# Tuning a nanobody against a bacterial exonuclease domain-containing protein

Target, a bacterial exonuclease domain-containing protein (possibly a single domain of it): MRQIVLDTETTGLEADQGHRIIEIGCLELKDRRQTGHNFWHYLNPDREIDAGAIAVHGLTNEFLADKPRFSMLAKELWDYLAGA

Starting nanobody (VHH): QVQLQESGGGLVQAGGSLRLSCAASGSIFGIRNMGWYRQAPGKQRELVAAILSDGATPYANSVKGRFTISRDNAANTVYLQMNSLKPEDTAVYYCNVNIRRGPVSKSYYWGQGTQVTVSS

In silico complex, binder last:
């Protein structure tokens, strides 16, 4: 049985503030064992990250400036989750 | 596991200075940030300062210009230099580390806290 464990970081936690994903991590399990086929990317949110969020996750706008935007990875993520 | 050893707290008069230290030991690879939080009686814990893996140093507005965070990478130790202390800085100060070792492997470790008391 294939399972995907997914975790994200965002620009902040407050609902309805337009927060965006800045890091996506996916770990693939098959028969309760890690396969090593992971999906792990940083994303440029193209907006300011809340200072409180930076203090928790350590990711800054400067670090993320040269990372792809979510739209550039959306198909790859979908394929990873589906082709599971 | 990660152990955090805090030191440097104490009693000081207003206008004085203290330097806090926090040494990280154990399974310490993958440290993304180290930082200081504080909690005064009856209040929520709040961020004071952090130093991130890219070198950025966010500070709470209430301490900007008075506090400086720094890190000794060889010793995995973070310091907080606290100058121009005010009675409102009185709190227990906690060291924190954030470790990331894989796509979903996030861990946060906290020290036991060190008391800072600023008398007027």
């Amino acid at each position: 049985m294939r399972q995907i464990v997914l975790d994200t970081e965002t620009t902040g936690l407050e609902a309805d503030q337009g927060h965006r994903i800045i890091e996506i991590g996916c770990l693939e399990l098959k028969d309760r064992r890690q396969t090593g086929h992971n999906f792990w990317h940083y994303l440029n949110p193209d907006r300011e990250i809340d200072a409180g969020a930076i203090a928790v996750h350590g990711l800054t706008n400067e670090f993320l400036a040269d990372k792809p935007r979510f739209s550039m990875l959306a198909k790859e993520l979908w394929d990873y989750l589906a082709g599971a | 596991q990660v152990q955090l050893q805090e030191s440097g707290g104490g009693l000081v008069q207003a206008g004085g200075s203290l330097r806090l230290s926090c040494a990280a030991s154990g399974s310490i690879f993958g440290i993304r940030n180290m930082g200081w939080y504080r909690q005064a009686p009856g209040k929520q814990r709040e961020l004071v300062a952090a130093i991130l893996s890219d070198g950025a140093t966010p500070y709470a507005n209430s301490v900007k210009g008075r506090f400086t965070i720094s890190r000794d990478n060889a010793a995995n130790t973070v310091y907080l230099q606290m100058n121009s202390l005010k009675p409102e800085d009185t709190a227990v100060y906690y060291c924190n580390v954030n470790i990331r070792r894989g796509p979903v492997s996030k861990s946060y470790y906290w020290g036991q806290g060190t008391q800072v008391t600023v008398s007027s």

Residues are numbered sequentially along each chain, not by an antibody scheme. Every structure and outcome here is a computed prediction, and none is a measurement.

The site has two parts. Target strands present the acidic Asp7, Glu9 and Glu23 alongside Val5, Leu27 and Trp40, and meet mainly the nanobody's CDR3. A helical stretch around target Ile54 to His57 and the loop after it meet all three CDRs and framework Leu47.

Each candidate carries one mutation and is compared with the baseline, the best design up to that point.

## 1. Y108D

Tyr108 in the nanobody's CDR3 rests against target Val56. With aspartate in its place, predicted affinity falls.

The candidate has no reliable binding pose, so its contacts cannot be read. One plausible cause is the added negative charge, which would be repelled by the acidic part of the site.

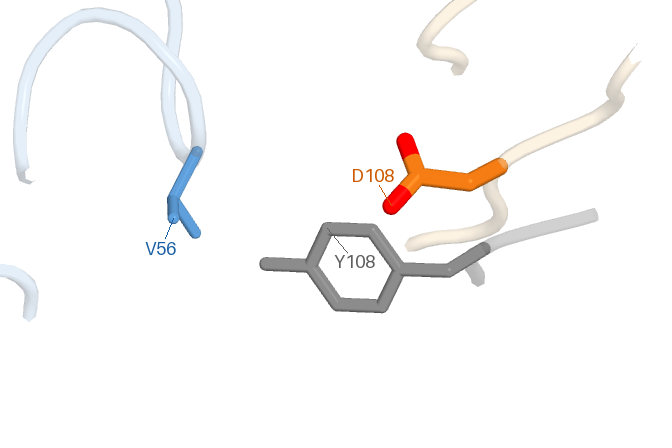
Y108D beside target Val56, with the old side chain in gray, the new one in orange and the target in blue. Here and below, any dashes link polar atoms that lie close in one sampled model; the text follows the consensus of the predictions, so the two can differ.

## 2. V104N

Val104, also in CDR3, lies against target Val5, Asp7 and Leu27. The asparagine candidate is expected to be a weaker binder.

Its placement on the target is too uncertain to interpret. Burying a polar amide against Val5 and Leu27 would probably cost it hydrogen bonds to water with little in return.

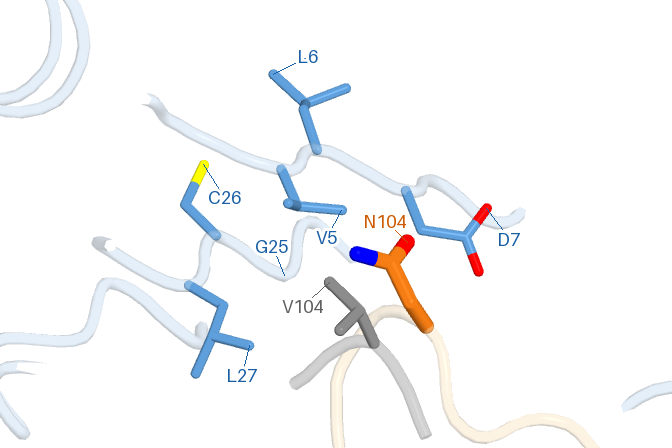
V104N laid onto the earlier design's pose, near target Val5, Asp7 and Leu27.

## 3. N33V

Asn33 in CDR1 only grazes the target from Ile54 to Gly58. Changing it to valine raises predicted affinity, and N33V enters the baseline.

Val33 packs against target Ala55, as binder Ala50 now does too. Binder Arg100 leaves target Trp40 and gains a salt bridge to Glu9. A compact nonpolar group likely suits alanine's methyl better than an amide with no firm partner.

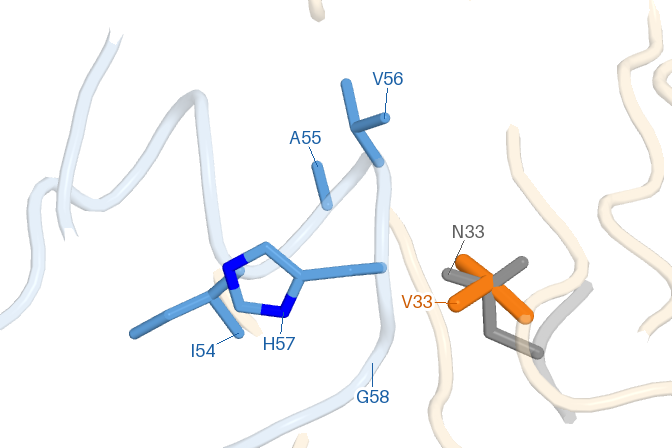
N33V beside the target stretch from Ile54 to Gly58.

## 4. P58I

Pro58 in CDR2 makes only faint contact with target Ile54. With isoleucine here, the nanobody is expected to be a stronger binder. The baseline becomes N33V/P58I.

Ile58 sits against both Ile54 and Ala55 of the target. Its branched side chain appears to cover hydrophobic helix surface that the proline ring hardly reaches.

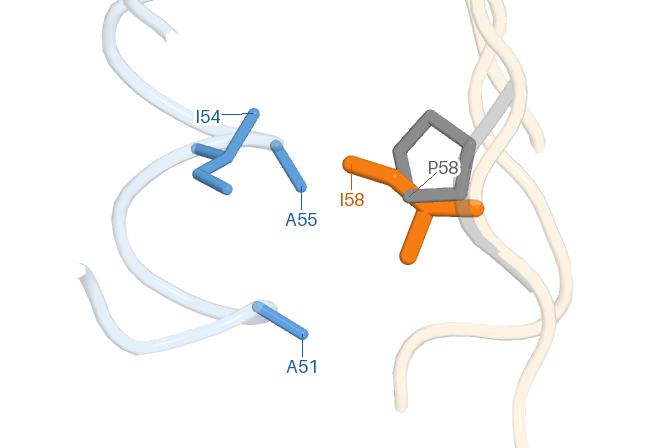
P58I with target Ala51, Ile54 and Ala55.

## 5. G102Y

Gly102 in CDR3 just brushes target Trp40. Tyrosine at this position lowers predicted affinity.

The new ring does lie against target Asn38 and Trp40, but its neighbors shift. Binder Pro103 trades target Gly25 and Trp40 for Leu27, and binder Arg100 loses its salt bridge to Glu9. The added contact probably does not pay for rearranging the loop.

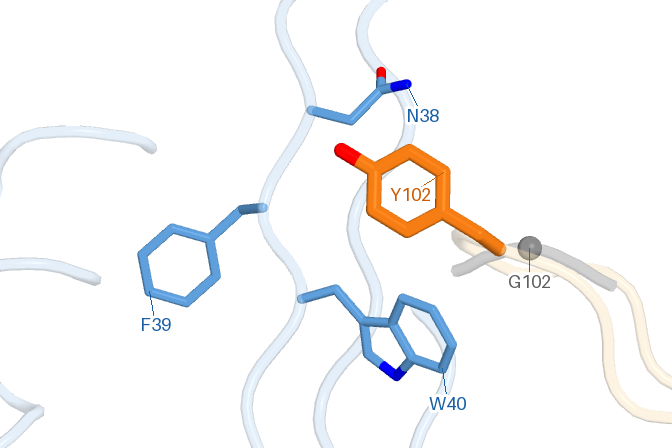
G102Y near target Asn38, Phe39 and Trp40.

## 6. S107Y

Ser107 in CDR3 has no lasting contact with the target. When it becomes tyrosine, predicted affinity rises, making N33V/P58I/S107Y the baseline.

Tyr107 has no lasting contact either, so the interface does not explain the gain. The ring might help hold CDR3 in shape, but that is conjecture.

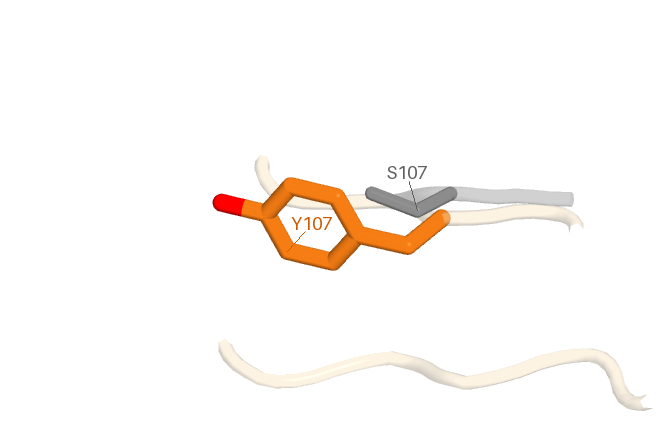
S107Y, with no target residue close enough to be drawn.

## 7. I58W

Binder Ile58, which covers target Ile54 and Ala55, is replaced by tryptophan. This candidate is expected to be a much weaker binder.

Trp58 contacts target Ala51, Gly52 and Ala55 but not Ile54, which binder Leu52 also loses. Hydrogen bonds from binder Arg32 to the target's His57 backbone and from binder Asn98 to its Ala55 backbone disappear. The indole seems too bulky to let the helix sit snugly.

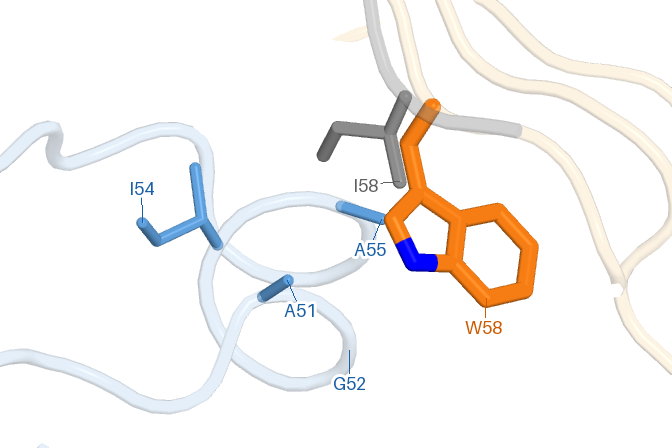
I58W with target Ala51, Gly52, Ile54 and Ala55.

## 8. V33R

Binder Val33 sits against target Ala55. On mutation to arginine, predicted affinity falls sharply.

Arg33 lies against target Gly58 instead. Binder Asn98 loses its hydrogen bonds to the backbone of target Ala55 and Val56, and binder Arg32 loses its bond to His57. A long, charged side chain probably cannot fit this small space without displacing its neighbors.

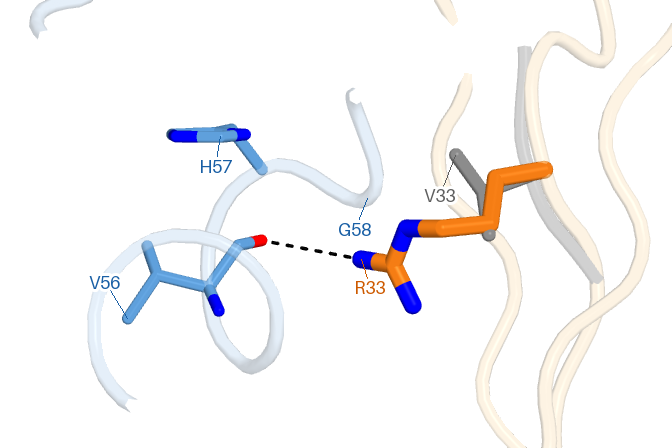
V33R near target Val56, His57 and Gly58, with the old binder laid onto the new pose.

## 9. G102P

Binder Gly102, at the edge of target Trp40, becomes proline. Predicted affinity is essentially unchanged, and the baseline keeps glycine.

Pro102 takes over the packing on Trp40 from binder Pro103, while binder Arg100 loses target Glu9 and Arg32 loses the His57 backbone. The compact ring may suit the bend of the loop well enough to offset these losses.

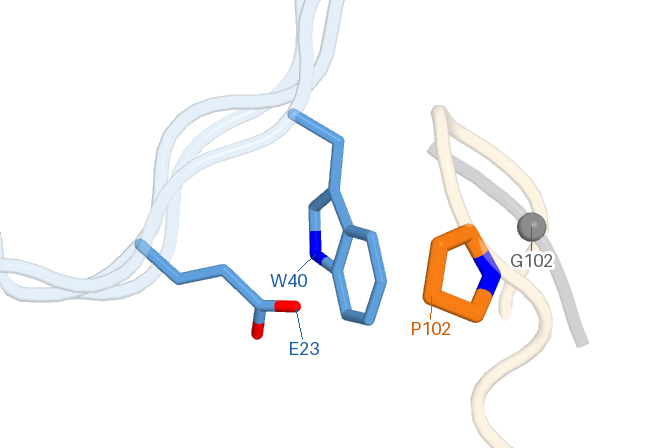
G102P with target Glu23 and Trp40.

## 10. G102L

Leucine now replaces the same glycine beside target Trp40. The result is expected to be a far weaker binder.

Leu102 only skims target Gln34 and Trp40. Other CDR3 residues actually gain contacts, so the contacts do not account for the drop. Glycine and proline both favor tight turns, which suggests that loop shape matters here. Size alone cannot be the reason, since the larger tyrosine costs less.

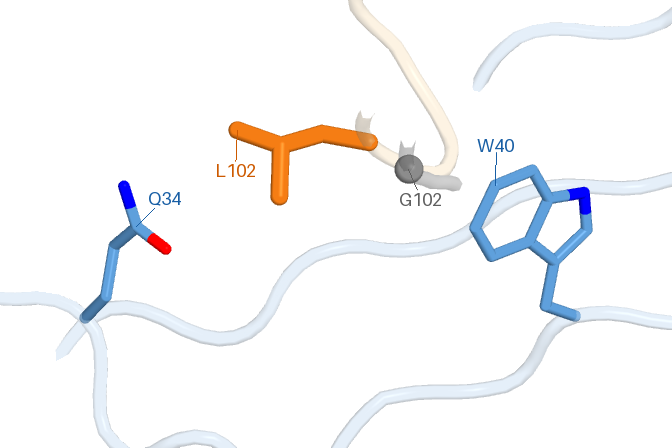
G102L near target Gln34 and Trp40.

## 11. N98E

Asn98 in CDR3 hydrogen bonds to the backbone of target Ala55 and Val56. Glutamate in its place brings a steep fall in predicted affinity.

Glu98 makes only glancing contact with target Val56 and His57, and binder Arg32 loses a hydrogen bond to target Tyr42. The end of a helix typically exposes carbonyl oxygens. An amide can donate hydrogen bonds to them and a carboxylate cannot, which likely explains the loss.

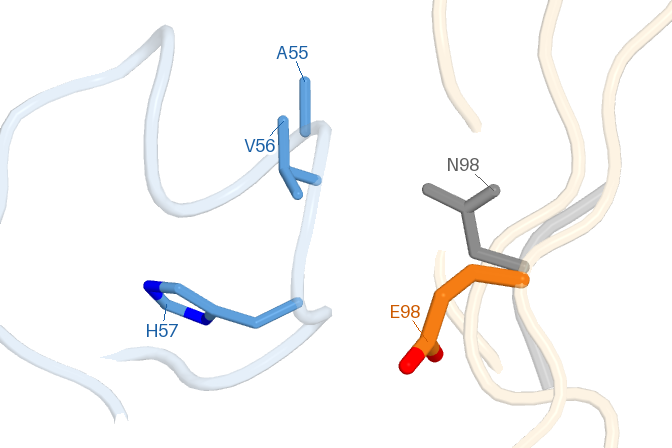
N98E with target Ala55, Val56 and His57.

## 12. K106A

Lys106 in CDR3 lies along target Asp7 and forms salt bridges with it and with Glu9. Trimmed to alanine, it gives a candidate expected to bind more weakly.

Ala106 makes no persistent contact with the target. Binder Arg100 picks up a salt bridge to Asp7, but apparently cannot make up for the missing positive charge.

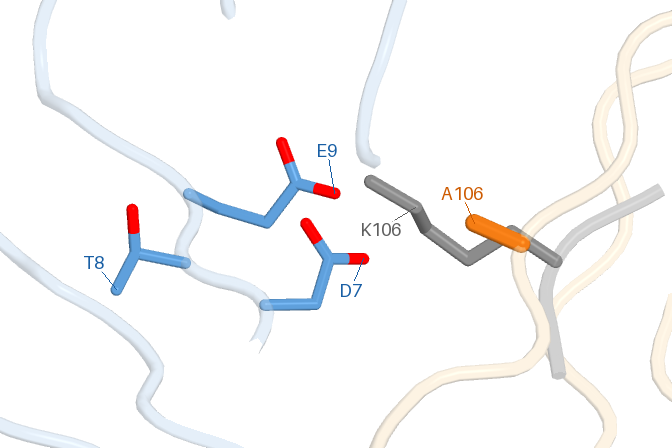
K106A beside target Asp7, Thr8 and Glu9.

## 13. R100Q

Arg100 in CDR3 pairs with target Glu9 and Glu23 through salt bridges. Predicted affinity falls when glutamine takes its place.

Gln100 hydrogen bonds to Glu23 and rests on target Trp40, while binder Lys106 gains a salt bridge to Glu23. Even so, a neutral amide seems a poorer match than arginine for clustered carboxylates.

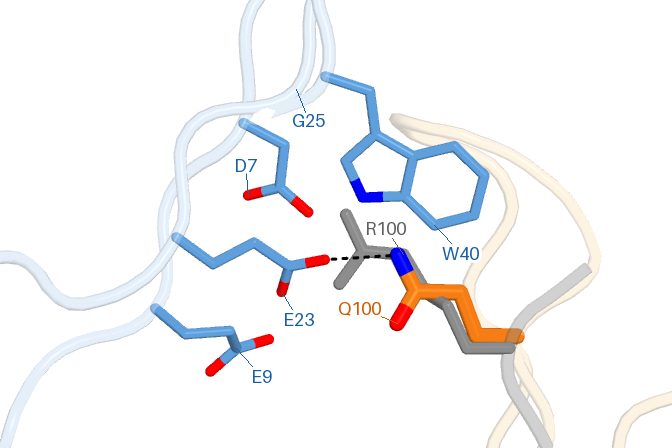
R100Q among target Asp7, Glu9, Glu23, Gly25 and Trp40.

## 14. I58N

Binder Ile58, packed against target Ile54 and Ala55, is changed to asparagine. A weaker binder is expected.

Asn58 forms a hydrogen bond to the backbone of target Ala51 but gives up the packing, and binder Arg32 loses its bond to the His57 backbone. The new bond, which competes with water, is probably worth less than the hydrophobic contact it replaces.

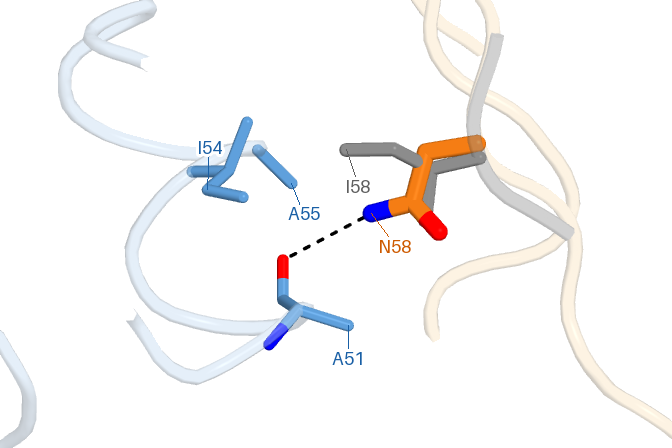
I58N with target Ala51, Ile54 and Ala55.

## 15. Y108R

Binder Tyr108, against target Val56, becomes arginine. Predicted affinity holds about level, and the mutation is not kept.

Arg108 scarcely meets Val56, while binder Arg100 gains a salt bridge to target Asp7. Close packing here therefore seems dispensable. That arginine is tolerated where aspartate is not supports charge as the problem with Y108D, although that candidate comes from an earlier baseline.

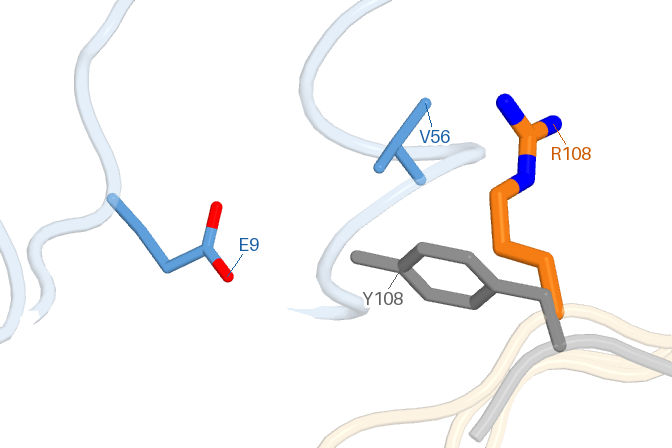
Y108R near target Glu9 and Val56.

## 16. Y108F

Phenylalanine keeps the ring that binder Tyr108 lays against target Val56 and removes the hydroxyl. The candidate is expected to bind about as well as the baseline, which retains tyrosine.

Phe108 packs against Val56 as before, so the hydroxyl appears to contribute little.

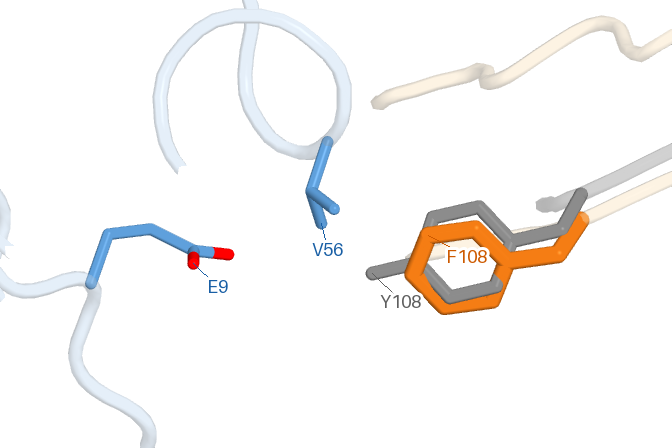
Y108F with target Glu9 and Val56.

## 17. R32Y

Arg32 in CDR1 forms a salt bridge with target Glu23 and hydrogen bonds to Tyr42 and the His57 backbone. With tyrosine substituted, predicted affinity falls a long way.

Tyr32 finds no stable contact, and binder Lys106 pairs with Glu23 instead. Arginine's reach, charge and hydrogen bond donors let it link the target's strands to its helix, a job a neutral ring probably cannot do.

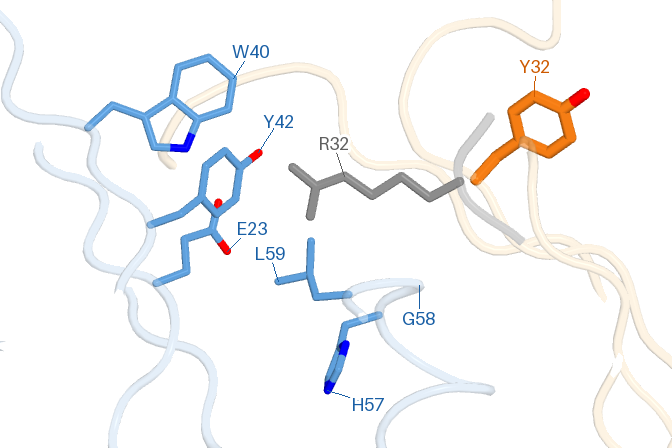
R32Y with target Glu23, Trp40, Tyr42, His57 and Gly58.

## 18. I58V

Valine shortens binder Ile58, which contacts target Ile54 and Ala55, by one carbon. Predicted affinity barely moves, and isoleucine stays.

Val58 keeps the contact with Ile54 and exchanges Ala55 for Ala51. Either branched aliphatic side chain seems able to cover this face of the helix.

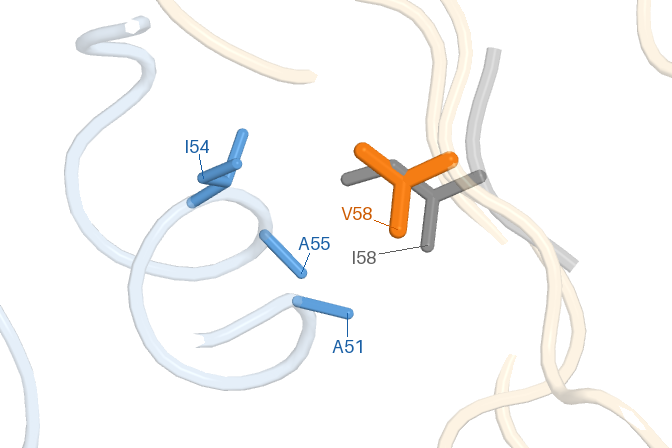
I58V with target Ala51, Ile54 and Ala55.

## The resulting design

The best design is N33V/P58I/S107Y. It is expected to be a much stronger binder than the starting nanobody, and its interface is predicted with confidence.

Its sequence: QVQLQESGGGLVQAGGSLRLSCAASGSIFGIRVMGWYRQAPGKQRELVAAILSDGATIYANSVKGRFTISRDNAANTVYLQMNSLKPEDTAVYYCNVNIRRGPVSKYYYWGQGTQVTVSS

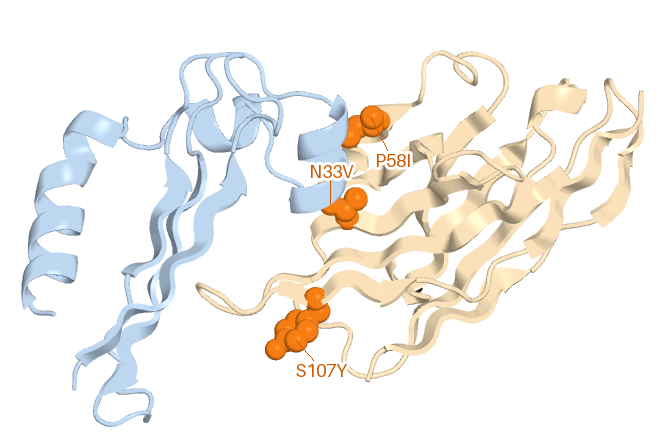
The whole final complex, with the target in pale blue, the nanobody in pale orange and the side chains that differ from the start as orange spheres.

## What this target wants from a binder

Opposite the target's Asp7, Glu9 and Glu23, the predictions favor long, positively charged side chains: binder Arg32, Arg100 and Lys106. Neutral replacements lower predicted affinity, most of all at position 32.

At the target helix, they favor modest hydrophobic residues, with valine at binder position 33 and isoleucine or valine at 58. Binder Asn98 supplies hydrogen bonds to the helix backbone. Arginine at 33, tryptophan or asparagine at 58 and glutamate at 98 are all disfavored.

Over the target's strands, the favored CDR3 sets Pro103 and the nonpolar Val104 against the surface, with glycine or proline at 102 rather than tyrosine or leucine. Binder position 108 accepts tyrosine, phenylalanine or arginine, but not aspartate. Tyrosine is favored over serine at 107, for reasons the contacts do not reveal.

Overall, the predictions favor additions that leave the existing salt bridges and backbone hydrogen bonds in place, and weigh against extra bulk at the helix or negative charge near the acidic cluster.